# A nanobody against a DUF1801 protein

The target is a DUF1801 domain-containing protein from a Paracoccaceae bacterium, possibly one domain of a longer chain. Its site combines a helical stretch near the N-terminus with a strand and loop further along.

Target sequence: MRKFADPNVEITFYEFPEPRRELLFDLRDTIYRVSEADKRIGDLSEELRWGDPSYITAQTNSGSTVRLGLFGKTKVALLFHCKTSLVEDFKQKYSNELKYSKNRAIVIDPLSVPPTEILENCIHASLTYKLRDS

Starting nanobody: QVQLQESGGGLVQAGGSLRLSCAASGRISSITVIGWFRQAPGKEREFVAAVRWSSPRTYNADSVKGRFTISRDNAKNTVSLQMNSLKPEDTAVYYCAAMTVDRSTGEYTAYWGQGTQVTVSS

A model of the two together, with the target as the first chain:
């Protein structure tokens, strides 16, 4: 598990209720795995934004922020910036594989087996979002 | 803006107990969560336990679950950590930490105490 530099983020992860906390840790590891696999993304900044763990391409400005949070009473959200086309694109490409909320979130059930490769692709698309037109 | 002072550390034998205390002062109304971290020599700092400032909800790291209990006294603006069934592996400097938020920016800041040494001998 990747170490926390920011105690605010670390405490927030321990506040998450199980079984959602375990999935949120797994998603955090997935975000870092994606960033480490593509050097254009660089080192991520991990911060709380309005109480949510947020992953920002601060070094390279390669993409759009990815956020993690709770969804409803039992689910988890992988959140994307509302001004991007990301979730709209995901809905067309992965309509049967993922569940969504509005044009902002992929919604994940911690009791199901997450589609890890597809989630990696979605995270990568966000973290490289600004490279699309450059 | 928030000042934290720990107390209650010391030397104790394995199986024993200690109670740490953390007094908060300053802009304490901005605190959202307060708790404890620890750092052993040559190791990374790790989370121990936390409590919400305005609710009874508490959180513990798995390594101390069932042995450590965090509590808060709002009248005295203090947070305590009751440490039972202590093991040599619990030897560390224990730091009180408070999370604060700026509601206008959504930015979080952490404030730290100076730490108190806990040494558990075998």
């Amino acid at each position: 598990m990747r170490k926390f530099a920011d105690p605010n983020v670390e405490i927030t992860f321990y506040e998450f209720p199980e079984p959602r906390r375990e999935l949120l840790f797994d998603l955090r590891d997935t975000i870092y795995r994606v960033s480490e696999a593509d050097k254009r993304i660089g080192d991520l900044s991990e911060e709380l934004r309005w109480g949510d763990p947020s992953y920002i391409t601060a070094q390279t400005n390669s993409g759009s922020t990815v956020r993690l949070g709770l969804f409803g009473k039992t689910k988890v959200a992988l959140l994307f910036h509302c001004k991007t086309s990301l979730v709209e694109d995901f809905k067309q490409k992965y309509s049967n594989e993922l569940k969504y909320s509005k044009n902002r979130a992929i919604v994940i059930d911690p009791l199901s087996v997450p589609p890890t490769e597809i989630l990696e692709n979605c995270i990568h698309a966000s973290l490289t979002y600004k490279l699309r037109d450059s | 803006q928030v000042q934290l002072q720990e107390s209650g550390g010391g030397l104790v034998q394995a199986g024993g107990s200690l109670r740490l205390s953390c007094a908060a002062s300053g802009r304490i109304s901005s605190i959202t969560v307060i708790g404890w971290f620890r750092q052993a020599p040559g190791k990374e700092r790790e989370f121990v336990a936390a409590v919400r400032w305005s609710s009874p909800r508490t959180y513990n790291a798995d390594s101390v679950k069932g042995r450590f209990t965090i509590s808060r006294d709002n009248a005295k603006n203090t947070v305590s950590l009751q440490m039972n069934s202590l093991k040599p592996e619990d030897t560390a400097v224990y730091y009180c930490a408070a999370m604060t938020v700026d509601r206008s920016t959504g930015e979080y800041t952490a404030y730290w105490g100076q730490g108190t040494q806990v040494t558990v001998s075998s």

Numbering runs sequentially along each chain, without an antibody scheme. All structures and outcomes are computed, so shifts in binding are predictions rather than measurements.

At the start, the nanobody's framework, CDR1 and CDR2 cover target helix residues Pro7, Glu10, Ile11, Tyr14 and Glu15. CDR3 meets Asn8 and Ile11 and reaches across to Leu48, Trp50 and Gly51.

## The helix face

The first step, Ala50Leu in CDR2, ranks worse than the starting design. Alanine packs against target Ile11, whereas the leucine variant has no reliable pose. The larger side chain may crowd a spot where a methyl group already reaches the helix.

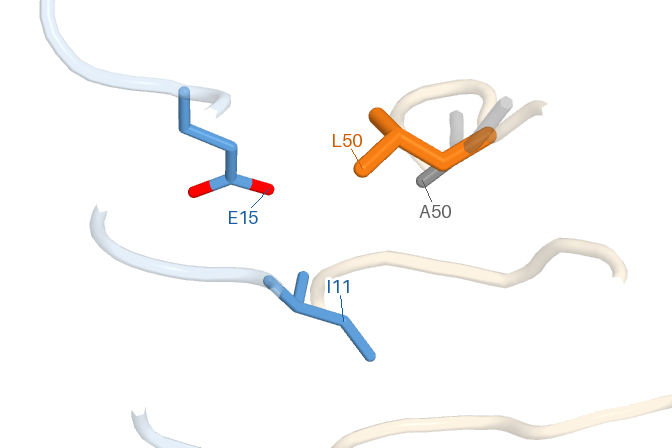
Ala50Leu near target Ile11 and Glu15, with the old side chain gray, the new one orange and target residues blue. Each close-up shows one of several predicted models, with close polar atoms joined by dashes; only those that persist from model to model count as bonds in the text.

Tyr59Asn, also in CDR2, leaves the ranking about level and is not kept. Tyrosine lies against target Tyr14 and Glu15, while the shorter asparagine reaches only Glu15. Tyrosine's contact with Tyr14 seems to bring little net benefit.

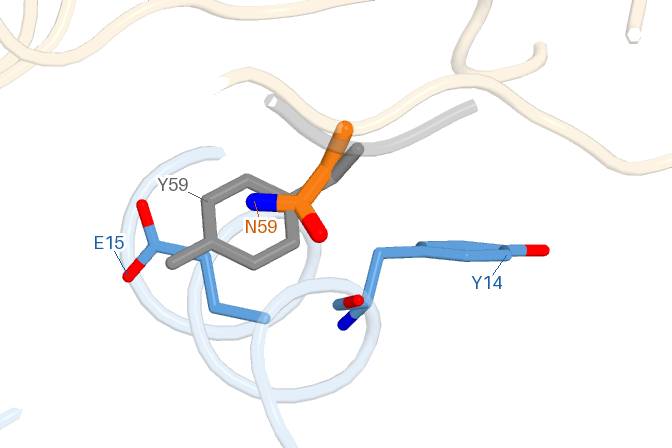
Tyr59Asn beside target Tyr14 and Glu15.

With Met99Gln in CDR3, the design ranks worse. Methionine rests on target Asn8 and Ile11, and with glutamine the complex cannot be placed confidently. Trading a nonpolar chain for an amide may weaken the packing in this background.

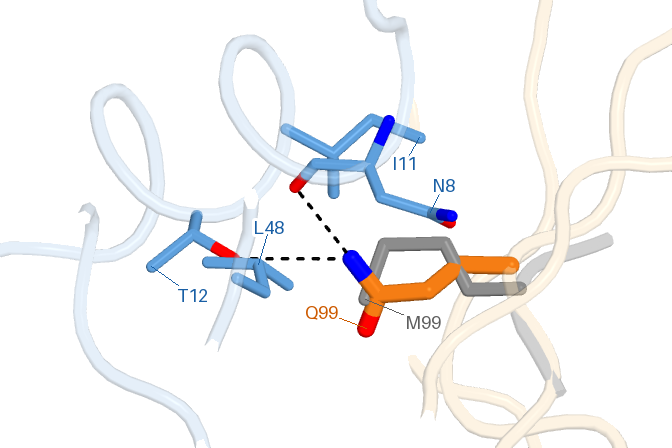
Met99Gln among target Asn8, Ile11, Thr12 and Leu48.

Tyr59Phe ranks far better and becomes the current lead. The ring keeps target Tyr14 and Glu15 and now touches Ile11 too. Elsewhere, binder Arg57 gains contact with Glu15, and binder Tyr108 hydrogen-bonds to the backbone of target Gly51. Removing the hydroxyl plausibly lets the ring settle against the helix without the cost of burying a polar group.

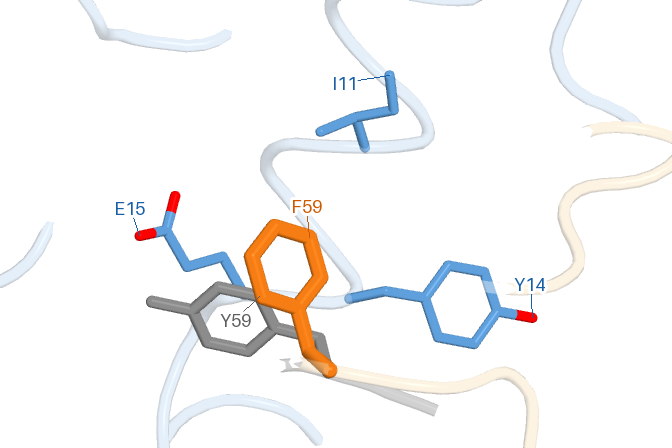
Tyr59Phe with target Ile11, Tyr14 and Glu15.

## CDR3 and CDR2 along the helix

Thr109Pro in CDR3 ranks far worse than the current lead. Threonine only grazes target Asn8, and proline makes no lasting contact. Binder Met99 gains packing on target Pro7, and the backbone of binder Tyr108 bonds to Asn8, so the contacts do not explain the drop. Proline's rigid backbone may distort the loop.

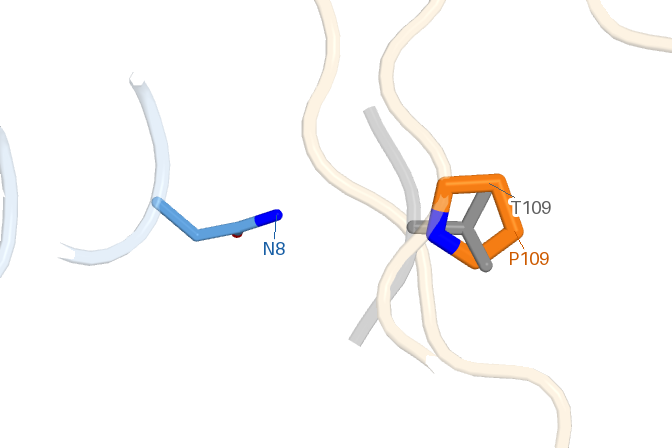
Thr109Pro near target Asn8.

The next step, Phe59His, gives a design that ranks far worse. Phenylalanine spans target Ile11, Tyr14 and Glu15, but histidine yields no dependable pose. Its ring is smaller and more polar, which probably suits this largely nonpolar patch poorly.

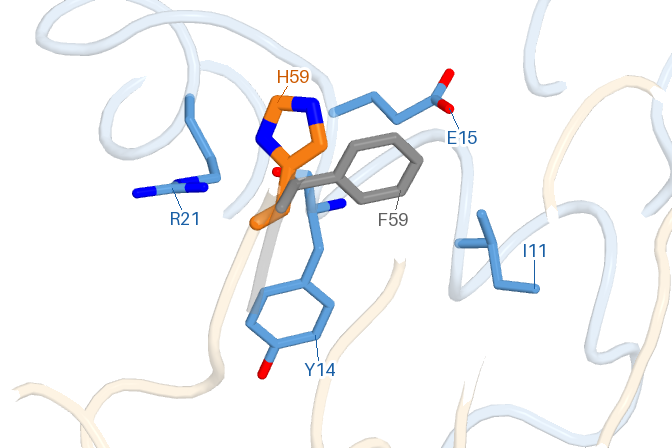
Phe59His with target Ile11, Tyr14, Glu15 and Arg21.

Phe59Arg ranks far worse as well. The ring's packing on the helix gives way to an uncertain placement. Although arginine could in principle pair with target Glu15, a flexible charged chain appears to be a poor substitute over Ile11 and Tyr14.

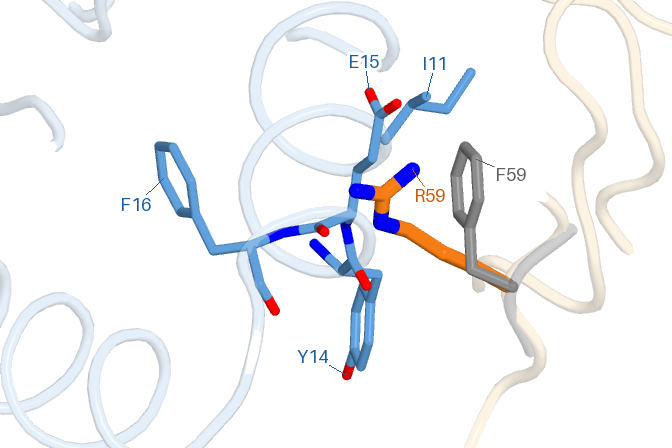
Phe59Arg laid onto the earlier design's pose, with target Ile11, Tyr14, Glu15 and Phe16.

After Arg52Asn in CDR2, the design ranks far worse. Arginine forms a salt bridge with target Glu15, and the variant has no trustworthy pose. Asparagine lacks both the charge and the reach, suggesting that this ion pair helps anchor the nanobody.

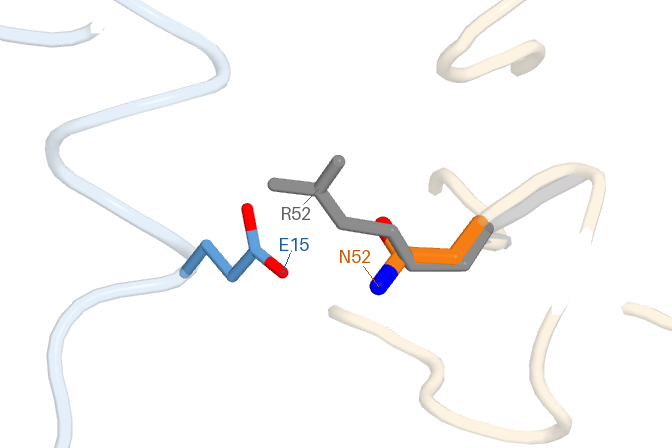
Arg52Asn laid onto the earlier design's pose, beside target Glu15.

Thr109Ile makes little difference to the ranking and is set aside. Both residues just brush target Asn8. Both also branch at the beta carbon and retain the backbone NH that proline lacks, so loop shape may matter more here than side-chain polarity.

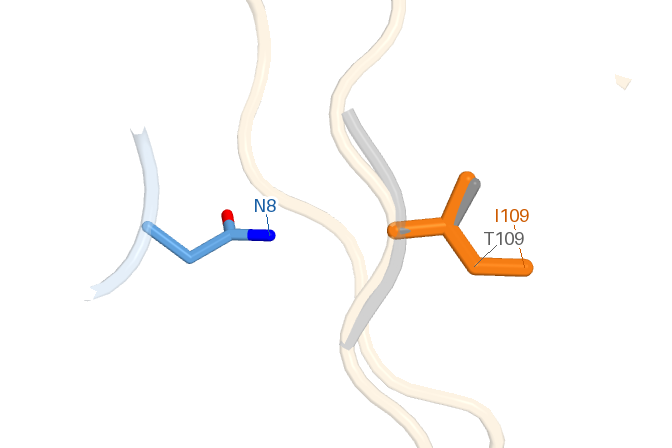
Thr109Ile near target Asn8.

Met99Gln, now made alongside Phe59, ranks better and is carried forward. In this background methionine packs only on target Asn8. Glutamine packs on Asn8 and Ile11 and hydrogen-bonds to Thr12 and the Asn8 backbone. The same change ranked worse with Tyr59, so the amide may pay off only when the nanobody sits well enough to offer it partners.

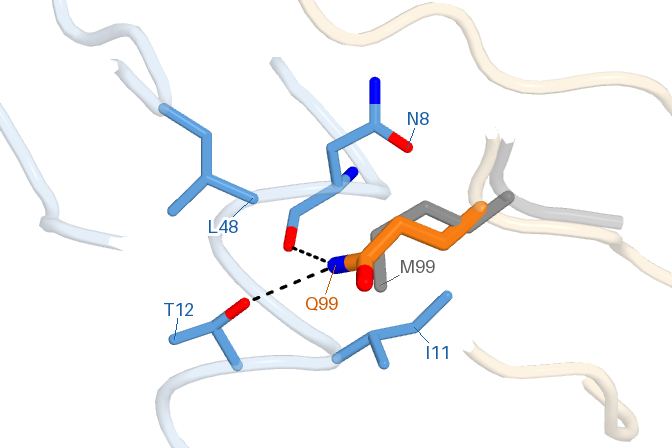
Met99Gln among target Asn8, Ile11, Thr12 and Leu48.

Ser54Asn in CDR2 ranks about the same as the current lead, which keeps serine. Neither residue holds a contact with the target, as expected for a position outside the interface.

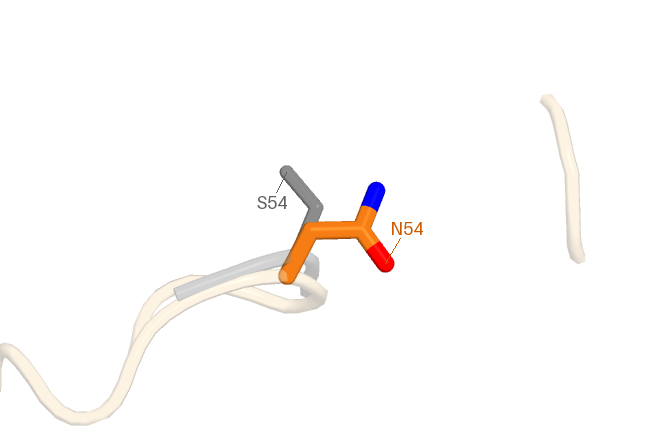
Ser54Asn, with no target residue close enough to be drawn.

Ala110Val in CDR3 leaves the ranking essentially unchanged and is not adopted. Alanine packs on target Pro7, and valine adds Asn8. Binder Gln99 and the Tyr108 backbone gain hydrogen bonds to Asn8, but Gln99 loses its packing there and its bond to Thr12. The backbone bond between binder Gly106 and target Trp50 also goes. Gains and losses seem to cancel.

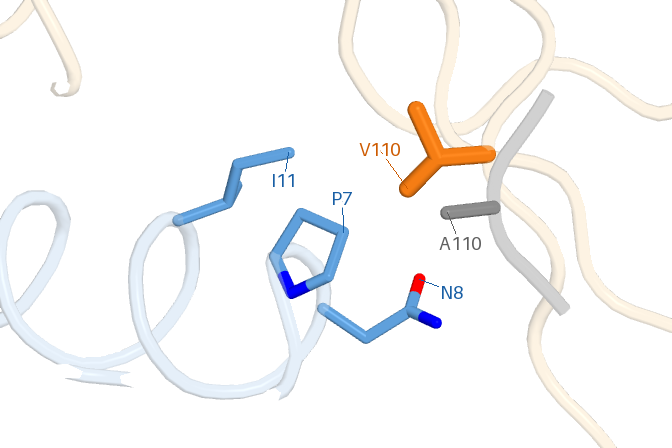
Ala110Val beside target Pro7, Asn8 and Ile11.

## The Trp50 loop and the far end of the helix

Gly106Trp in CDR3 ranks worse. Glycine makes a backbone-to-backbone hydrogen bond with target Trp50. Tryptophan replaces this with side-chain packing, and binder Tyr108 loses its own contact with Trp50. The added bulk probably hinders the close approach of the two backbones.

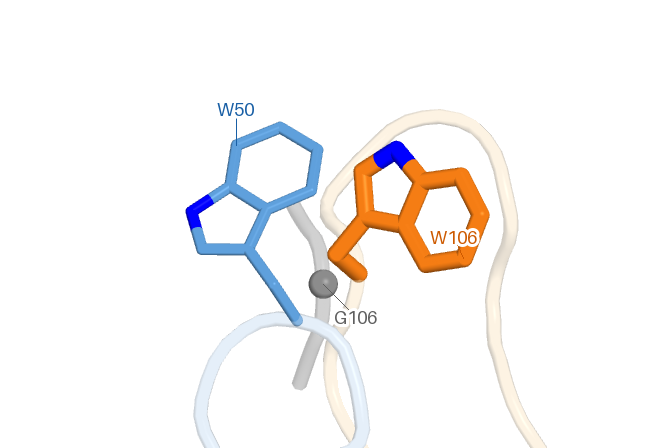
Gly106Trp against target Trp50.

Changing CDR2 with Arg57Leu gives a design that ranks worse. Arginine donates a hydrogen bond to the backbone of target Glu15, whereas leucine can only lean against that residue. An exposed carbonyl at the end of a helix likely prefers a donor.

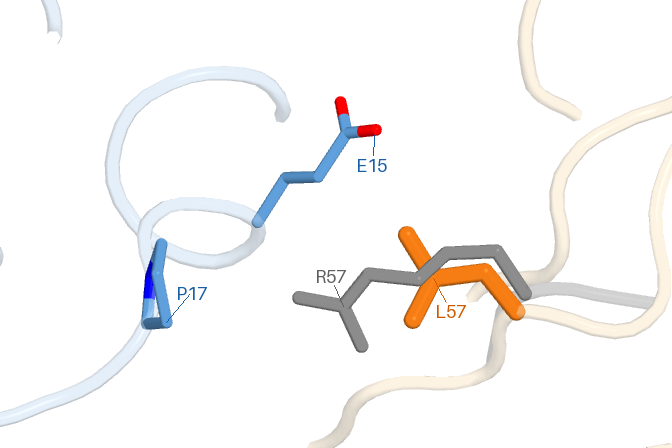
Arg57Leu near target Glu15 and Pro17.

Gly106Asn ranks worse than the current lead. Packing on target Trp50 again replaces the backbone bond, and binder Tyr108 loses both its contact with Trp50 and its bond to Gly51. Since a modest polar side chain and a large aromatic one disturb the same spot, glycine's small size or backbone freedom is probably what counts.

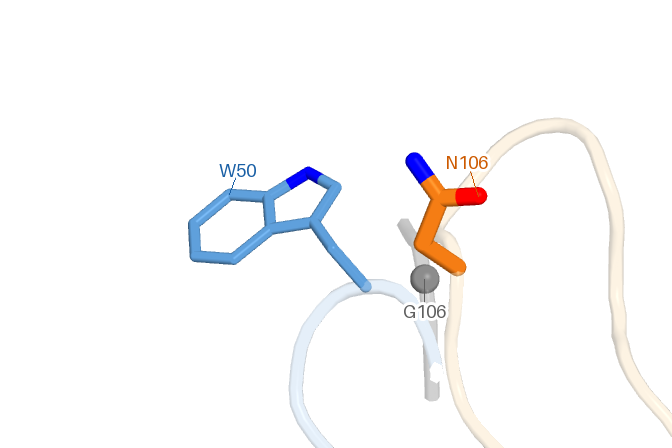
Gly106Asn against target Trp50.

With Tyr108Met in CDR3, the design ranks far worse. Tyrosine packs on target Asn8, Leu48, Trp50 and Gly51 and hydrogen-bonds to the Gly51 backbone, while methionine merely skims Asn8 and Leu48. Binder Gln99 trades its bond to Thr12 for one to Asn8, Gly106 loses its bond to Trp50, and Ala110 leaves Pro7. Binder Asp62 also nears the like-charged target Glu18. The tyrosine appears to brace much of CDR3 between helix and loop.

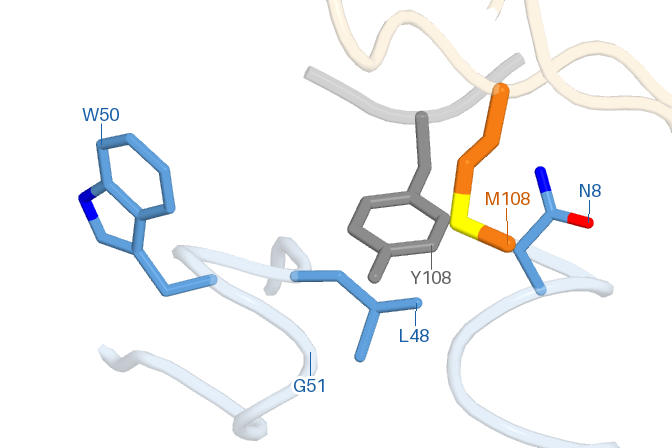
Tyr108Met among target Asn8, Leu48, Trp50 and Gly51.

Phe59Leu in CDR2 ranks far worse. Where phenylalanine covers target Ile11, Tyr14 and Glu15, leucine produces no credible pose. Hydrophobicity alone seems insufficient, and the patch likely needs the breadth of a flat, nonpolar ring.

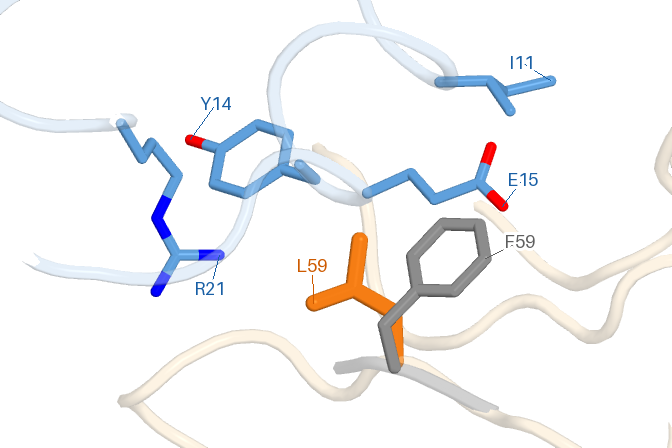
Phe59Leu laid onto the earlier design's pose, with target Ile11, Tyr14, Glu15 and Arg21.

## The complex as a whole

The best design is Tyr59Phe/Met99Gln. It ranks far better than the start, and its predicted interface is confident.

Final nanobody: QVQLQESGGGLVQAGGSLRLSCAASGRISSITVIGWFRQAPGKEREFVAAVRWSSPRTFNADSVKGRFTISRDNAKNTVSLQMNSLKPEDTAVYYCAAQTVDRSTGEYTAYWGQGTQVTVSS

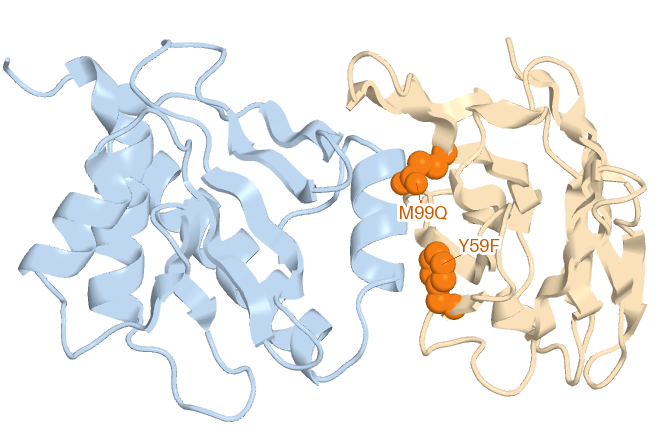
The whole final complex, with the target pale blue, the binder pale orange and side chains that differ from the start as orange spheres.

The predictions favor a close nonpolar fit around target Ile11 and Tyr14, with phenylalanine at binder position 59 and the small alanine retained at 50. Binder Val33, Phe37, Phe47 and Trp112 complete the cover over the helix, and Glu44 pairs with target Lys3, though none of these was varied.

Polar groups are favored where they have specific partners. Binder Arg52 supplies a long, positive side chain for target Glu15, and Arg57 a donor for its backbone. Gln99 bonds to target Asn8 and Thr12, but helps only with Phe59 in place. At the target's Trp50 loop, the modelled interface prefers glycine at binder position 106 and tyrosine's ring and hydrogen bond at 108.

The predictions argue against polar, charged or aliphatic replacements for Phe59, bulk at 50, a side chain at 106, proline at 109, and giving up either arginine or Tyr108. Asparagine at 54, isoleucine at 109 and valine at 110 are tolerated, with no clear gain in predicted binding.